Scientist: The target is an archease domain-containing protein from the Microgenomates group.

Target sequence: MQNAKLRNKFKFLPDIATADLAFEAFGKDASELFENAGLALESAMVESDSLKTREVKEINLKNENLENLLSSFLEELVFLKDSEQLLFNSITCEIRSESNSRKNSYELESKLGGEKINHKKHKLGVDVKAVTKHLFKIEQLGDKTYHCLVVLDV

Starting minibinder: DEETRKEAEEFKERSIPFIKTEEDKKEFEEYYKQLMKENPNDSAQELRRKLYKEFREIIRRER

Predicted starting complex, target first:
């Protein structure tokens, strides 16, 4: 269950897909959107309050497309869960953009705080298999707030 | 394109240390070679997704 302090950052959408898990996330800018989307994904996999911040991982990613950057970021979280058995309760993101006459460039620097999975300690949720392209989108709302929709394969 | 190939290779190299057996490491390397041969027009992200799917299959069966 999502705790009350996180409801303004993201929410799970129970009726979008029967066999999958979907969420929306929001941010005042792209960096905050990425932070909140990452927290949504992690919250699907573990109750955040059951984690301590024992390790920090850094991620650096680059893409020409902000949607692809977000999906790559979320995929990296799933990779770290599978490869290193790490889950995170603290996520910071900084996104820089650069445009020239030929292409855009977005760069993400992220710091992830968390710890290795302990099945006796942690209240684990779903085991996310993939971040899908199904209904995947980022949009900017009228008030310049960022919004995304993500469907996870579980 | 060379940047796409470089990114795919970097992901493959990052994945290898997490695979337990030499037999499975060789299996993953062969998958990578075939993937690059058969998908010359895939984006780096498309290649990464296919590589990750195979990686996940391998490490899950090793557990």
């Amino acid at each position: 269950m999502q705790n009350a302090k996180l409801r303004n950052k993201f929410k799970f959408l129970p009726d979008i897909a029967t066999a999958d898990l979907a969420f929306e996330a929001f941010g005042k800018d792209a960096s905050e959107l990425f932070e909140n989307a990452g927290l949504a994904l992690e919250s699907a996999m573990v109750e955040s309050d059951s984690l301590k911040t024992r390790e920090v991982k850094e991620i650096n990613l680059k893409n020409e497309n902000l949607e692809n950057l977000l999906s790559s970021f979320l995929e990296e979280l799933v990779f770290l869960k599978d490869s290193e058995q790490l889950l995170f309760n603290s996520i910071t993101c900084e996104i820089r953009s650069e445009s020239n006459s030929r292409k855009n460039s977005y760069e993400l620097e992220s710091k992830l705080g968390g710890e290795k999975i302990n099945h006796k300690k942690h209240k684990l949720g779903v085991d996310v298999k993939a971040v899908t392209k199904h209904l995947f989108k980022i949009e900017q709302l009228g008030d310049k707030t960022y919004h995304c929709l993500v469907v996870l394969d579980v | 394109d060379e940047e796409t190939r470089k990114e795919a290779e970097e992901f493959k190299e990052r994945s290898i240390p997490f695979i337990k057996t030499e037999e499975d490491k060789k299996e993953f390397e062969e998958y990578y070679k075939q993937l690059m041969k058969e998908n010359p027009n895939d984006s780096a992200q498309e290649l990464r997704r296919k590589l990750y799917k195979e990686f996940r299959e391998i490490i899950r069966r090793e557990r």

All structures and outcomes here are computed, not measured, and may not reflect real binding.

Take Arg48→Lys, in the binder's third helix. Does this variant outperform the starting design?

Colleague: The start has no reliable placement on the target, so Arg48 has no known partners. The variant is predicted to underperform and is also unplaced. Keeping the positive charge apparently isn't enough.

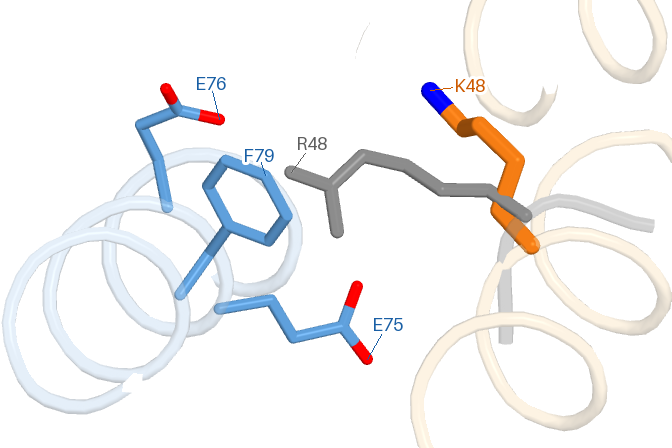
Binder Arg48→Lys with target Glu75, Glu76 and Phe79, showing the old side chain in gray, the new in orange and target residues in blue. In every panel, a dashed line is a polar contact in that particular model; only those that persist from model to model count as bonds in the text.

Scientist: Describe how Gln45→Glu, in the same helix, compares.

Colleague: Gln45 has no established contacts either. Predicted binding is about the same, and the added negative charge brings no definite pose.

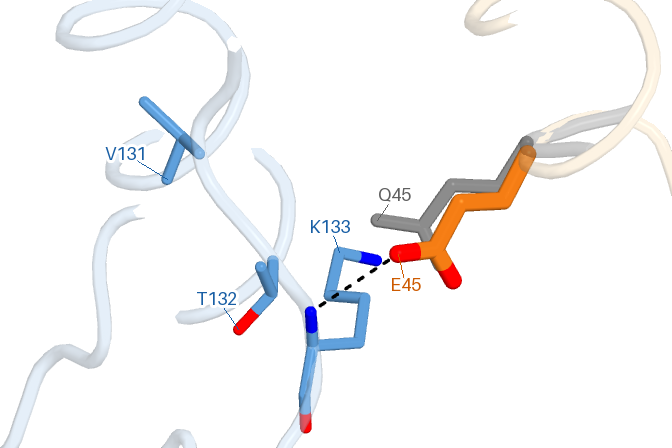
Gln45→Glu with target Val131, Thr132 and Lys133, the old binder overlaid on the new pose.

Scientist: What's the outcome of Phe18→Gly, in the first helix?

Colleague: Phe18's partners are unknown. The prediction is a reduction in binding, with the placement still uncertain. Glycine's flexibility may loosen the helix.

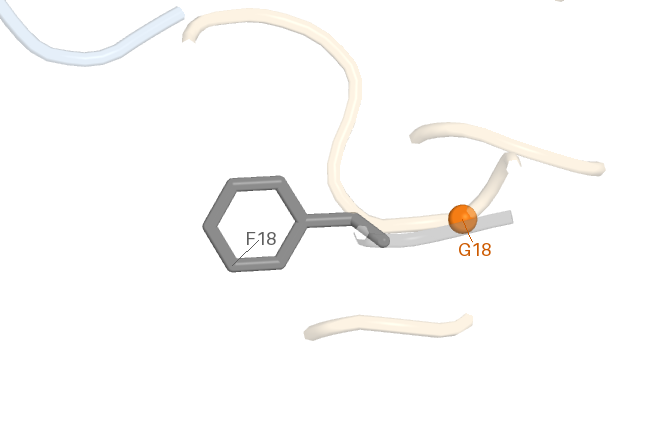
Phe18→Gly, with no target residue near enough to draw.

Scientist: How does Arg48→Phe alter the interaction?

Colleague: It swaps that unplaced arginine for an aromatic ring, and the predicted interaction is diminished. No contacts explain why, though lysine and phenylalanine both lack arginine's branched, hydrogen-bonding tip.

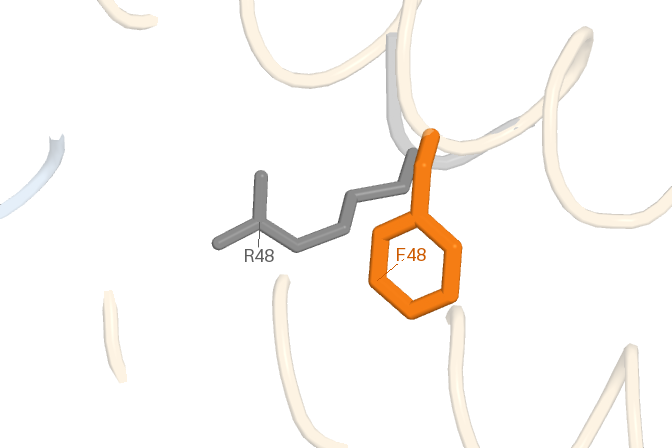
Arg48→Phe, with no target residue in range.

Scientist: Does Arg14→Gln in the first helix, with Phe55→Gly in the third, outperform the start?

Colleague: Neither original residue has assignable contacts. The pair is predicted to underperform, without a settled pose. A charge and a ring disappear together, so neither can be singled out.

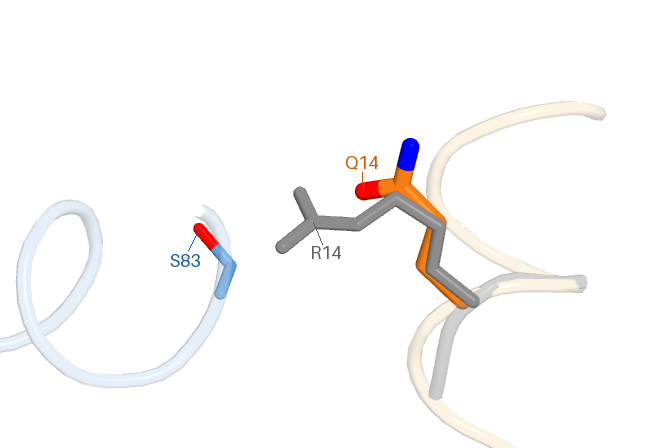
Arg14→Gln with target Ser83, the old binder overlaid on the new pose.

Scientist: Describe binding with Phe55→Gln and Arg60→Tyr, both in the third helix.

Colleague: Again the old partners are unknown. The variant is expected to bind more weakly and remains unplaced. Both variants lacking Phe55 fare worse, but each carries a second replacement.

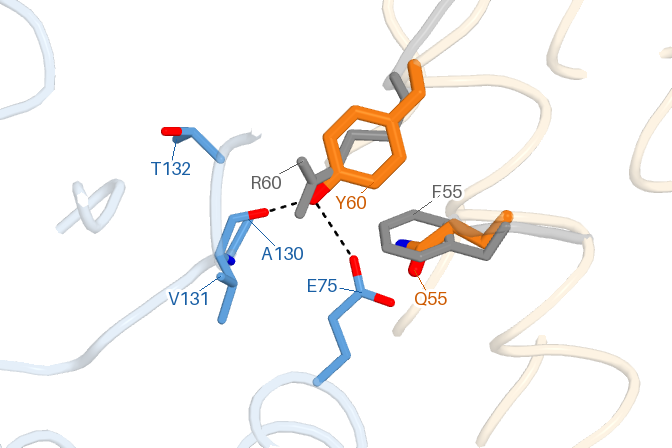
Arg60→Tyr and Phe55→Gln with target Glu75, Ala130, Val131 and Thr132.

Scientist: What comes of Gln45→Asp?

Colleague: The glutamine, with no defined partner, becomes shorter and acidic. No meaningful shift is predicted, as with glutamate, and the pose stays unresolved.

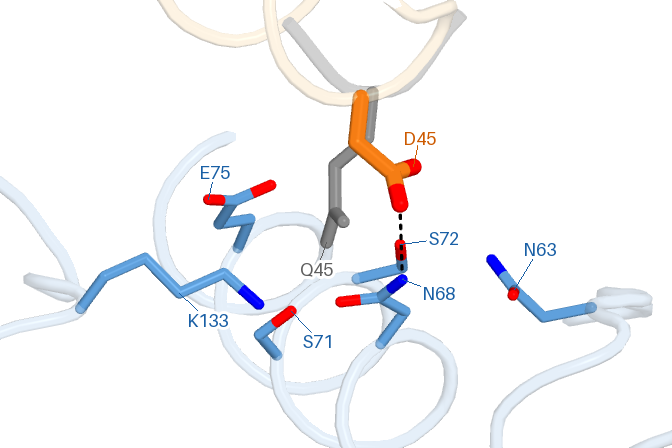
Gln45→Asp with target Asn68, Ser71, Ser72, Glu75 and Lys133.

Scientist: And how does Gln45→Leu alter the interaction?

Colleague: That makes the same position hydrophobic, and the modelled interaction is diminished. There's no dependable pose, but since both acids are tolerated, this position may prefer polar side chains.

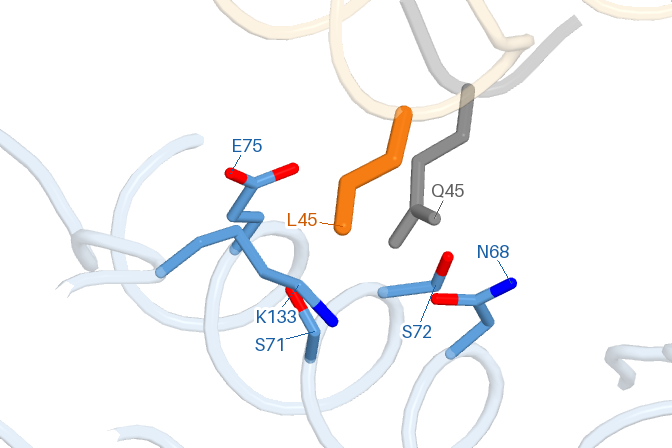
Gln45→Leu with target Asn68, Ser71, Ser72, Glu75 and Lys133.

Scientist: Does Arg14→Asn outperform the start?

Colleague: Arg14, still without known contacts, changes alone this time. The variant is predicted to underperform and finds no clear placement. Losing length or charge could be responsible.

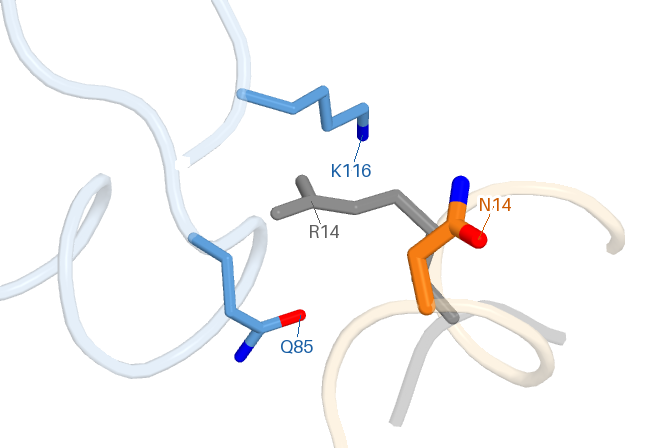
Arg14→Asn with target Gln85 and Lys116, the old binder overlaid on the new pose.

Scientist: Describe how its neighbour Ser15→Pro compares.

Colleague: Ser15 has no identifiable partner. Predicted binding is weaker, and the pose is still uncertain. Proline cannot donate a backbone hydrogen bond, so it may distort the first helix.

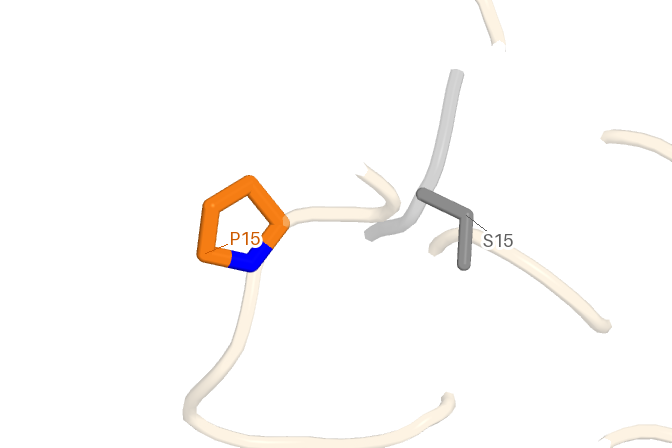
Ser15→Pro, with no target residue close enough to show.

Scientist: What's the outcome of Glu46→Asp, in the third helix?

Colleague: Glu46 has no assignable contacts. The prediction is an improvement in binding, and the binder now takes a definite pose, with Asp46 forming a salt bridge to target Lys133. The shorter side chain may hold its charge in a better position. This becomes the working design.

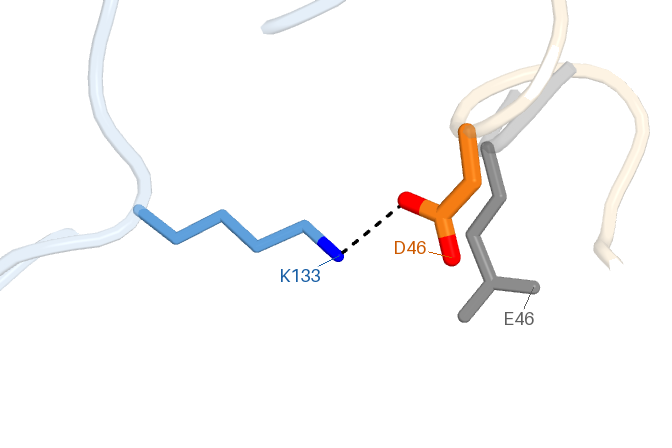
Glu46→Asp with target Lys133.

Scientist: How does Lys6→Arg alter that design's interaction?

Colleague: Lys6, early in the first helix, makes no lasting contact with the target. The predicted interaction is essentially unaltered. Arginine makes none either, which probably explains it, so Lys6 stays.

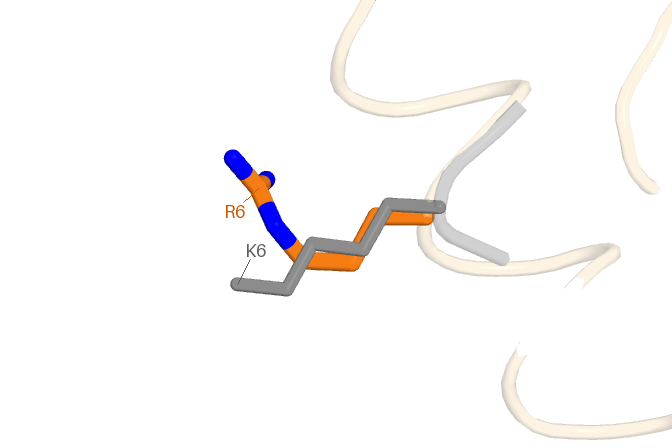
Lys6→Arg, with no target residue nearby.

Scientist: Does Tyr52→Lys outperform the working design?

Colleague: Tyr52, in the third helix, rests against target Val78, Phe79 and Asp82, and hydrogen-bonds to Asp82. The variant is predicted to underperform, and the pose becomes unreliable. Lysine could pair with the aspartate, but probably can't replace a flat ring against the hydrophobic residues.

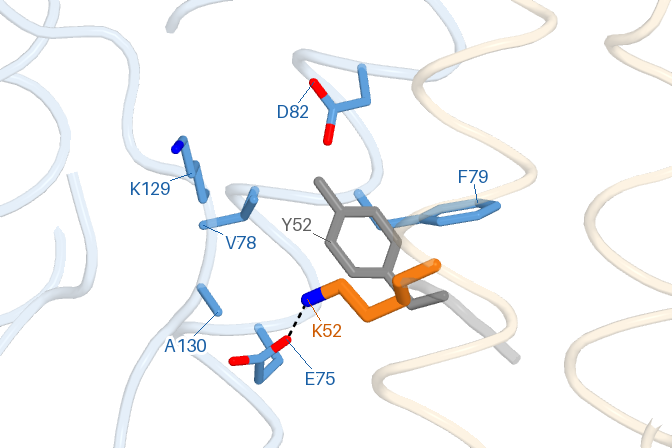
Tyr52→Lys with target Val78, Phe79, Asp82 and Lys129.

Scientist: Describe how Arg49→Tyr compares, one turn earlier.

Colleague: Arg49 lies against target Glu75 and Lys133, forming a salt bridge with the glutamate despite the lysine's like charge. The variant is expected to bind more weakly, and loses its clear placement. That salt bridge probably outweighs the repulsion, and neutral tyrosine can't make it.

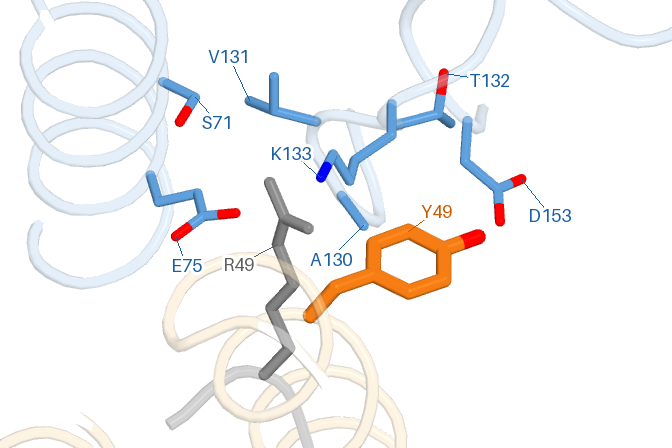
Arg49→Tyr with target Ser71, Glu75, Thr132 and Lys133.

Scientist: What comes of Phe18→Ala?

Colleague: In the working design, Phe18 contacts target Phe79, Ser83 and Glu84. A large improvement in binding is predicted. Ala18 touches only Ser83, while binder Ser15 now reaches Phe79 and binder Arg60 loses its salt bridge to Asp82. Removing the ring may let the first helix settle closer, and alanine supports a helix as the glycine tried in the starting design would not. Ala18 is carried forward.

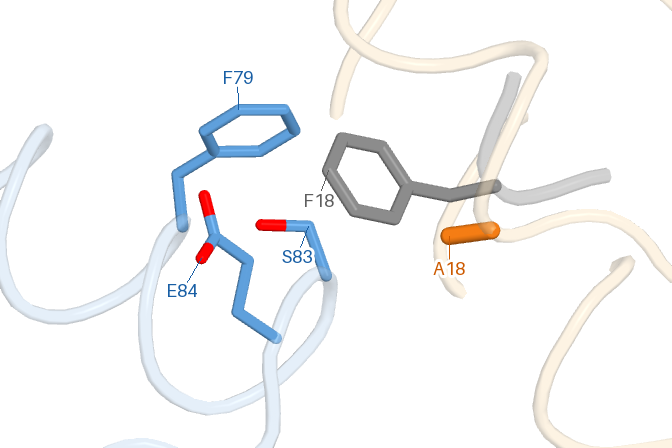
Phe18→Ala with target Phe79, Ser83 and Glu84.

Scientist: How do Ser15→Ala and Arg49→Pro together alter the interaction?

Colleague: Ser15 sits against target Phe79, and Arg49 still contacts Glu75 and Lys133. The predicted interaction is greatly diminished. Ala15 only grazes Phe79, Pro49 holds no steady contact, and binder Gln45 loses its hydrogen bonds to Ser71, Ser72 and Glu75. Binder Arg48 picks up a salt bridge to Glu75, and Tyr52 a hydrogen bond to Val78's backbone. I suspect the proline, which removes a charge and may bend the helix, but the replacements aren't separated.

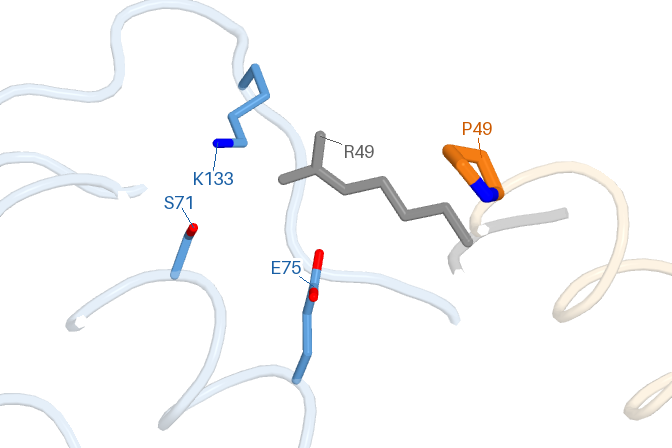
Arg49→Pro with target Ser71, Glu75 and Lys133.

Scientist: Does Phe11→Ala outperform the working design?

Colleague: Phe11, in the first helix, leans on target Phe79. The variant is predicted to underperform by a wide margin, with no trustworthy pose. Alanine is probably too short to cover that ring from here.

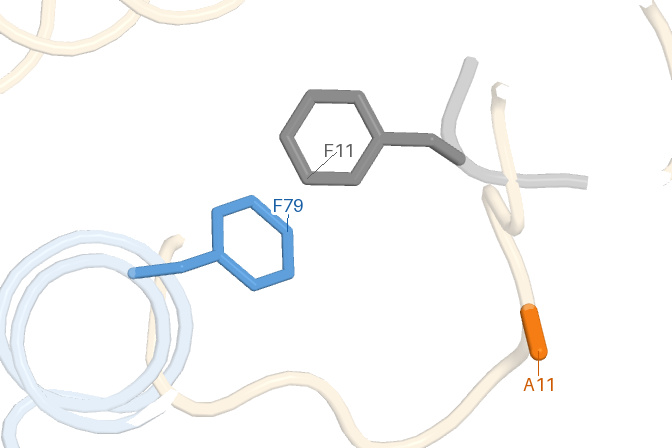
Phe11→Ala with target Phe79, the variant overlaid on the earlier design's pose.

Scientist: Describe how Tyr52→His compares.

Colleague: Tyr52 contacts target Val78, Phe79 and Asp82, hydrogen-bonding to the last. The variant is predicted to bind more tightly. His52 keeps the packing on Val78 and Phe79 and the hydrogen bond, but no longer presses against Asp82, while binder Arg48 now lies against Glu75. Unlike lysine, histidine keeps a ring, and its smaller size may fit better. His52 joins the working design.

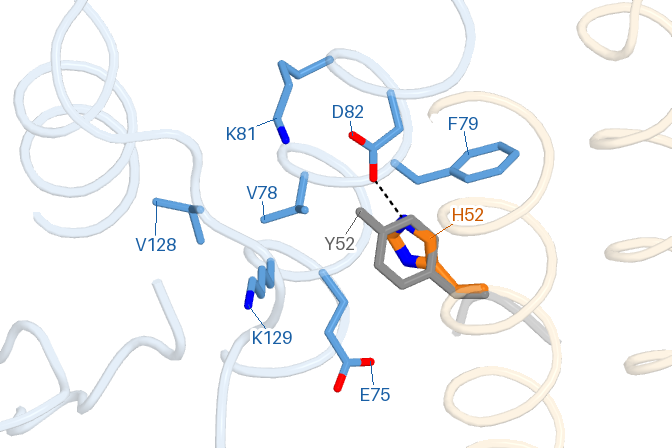
Tyr52→His with target Glu75, Val78, Phe79 and Asp82.

Scientist: What's the outcome of Phe11→Met with Ser15→Ala?

Colleague: Phe11 packs against target Phe79, which Ser15 now only brushes. The prediction is an improvement in binding, and both replacements are kept. Met11 and Ala15 both pack against Phe79. Binder Arg48 gains a hydrogen bond to Ser72, giving up its contacts with Glu75 and a salt bridge to Glu76. Flexible methionine may retain the reach that alanine lacked at position 11, while Ala15 adds a nonpolar surface, but neither can take the credit alone.

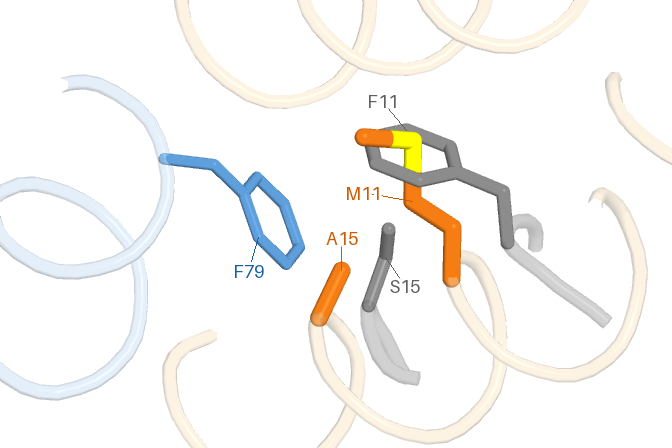
Phe11→Met and Ser15→Ala with target Phe79.

Scientist: Which design is best overall?

Colleague: That one, carrying Phe11→Met, Ser15→Ala, Phe18→Ala, Glu46→Asp and Tyr52→His. It is predicted to bind far better than the start, with a confidently modelled interface.

Final sequence: DEETRKEAEEMKERAIPAIKTEEDKKEFEEYYKQLMKENPNDSAQDLRRKLHKEFREIIRRER

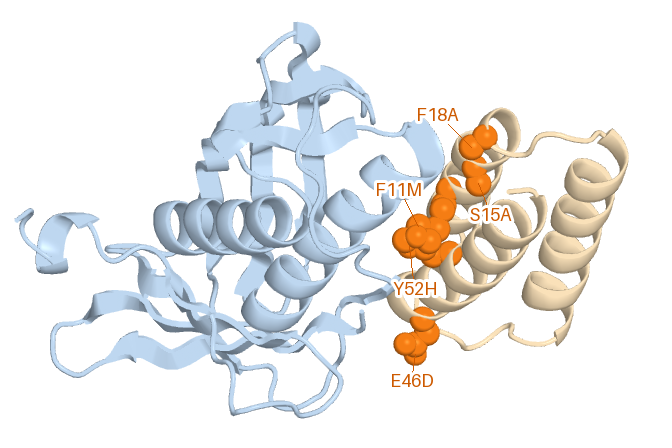
The final complex, with the target pale blue, the binder pale orange and side chains that differ from the start as orange spheres.

Scientist: So what does this target want from a binder?

Colleague: The predictions favor covering target Phe79 from two helices, using binder Met11, Arg14, Ala15, His52 and Phe55. They favor a sizeable hydrophobic side chain at 11, a compact hydrogen-bonding ring at 52 that reaches Asp82, and alanine at 18, against Ser83.

Around that patch, they favor complementary charges: binder Asp46 with target Lys133, Arg49 with Glu75, and Arg14 with Glu76. Binder Gln45 hydrogen-bonds to Ser71, Ser72 and Glu75, and Arg48 to Ser72. Further along, binder Arg56 pairs with Asp82 and Asp127, Arg60 pairs with Asp127, and Ile59 rests on Asp82, though none of those three is tested alone.

The predictions argue against proline or glycine at the helical positions tried, alanine at 11, a bulky ring at 18, leucine at 45, lysine at 52, and giving up the arginines at 14, 48 or 49. The evidence at 14, 45 and 48 is less secure, because those variants come from a design with no reliable pose.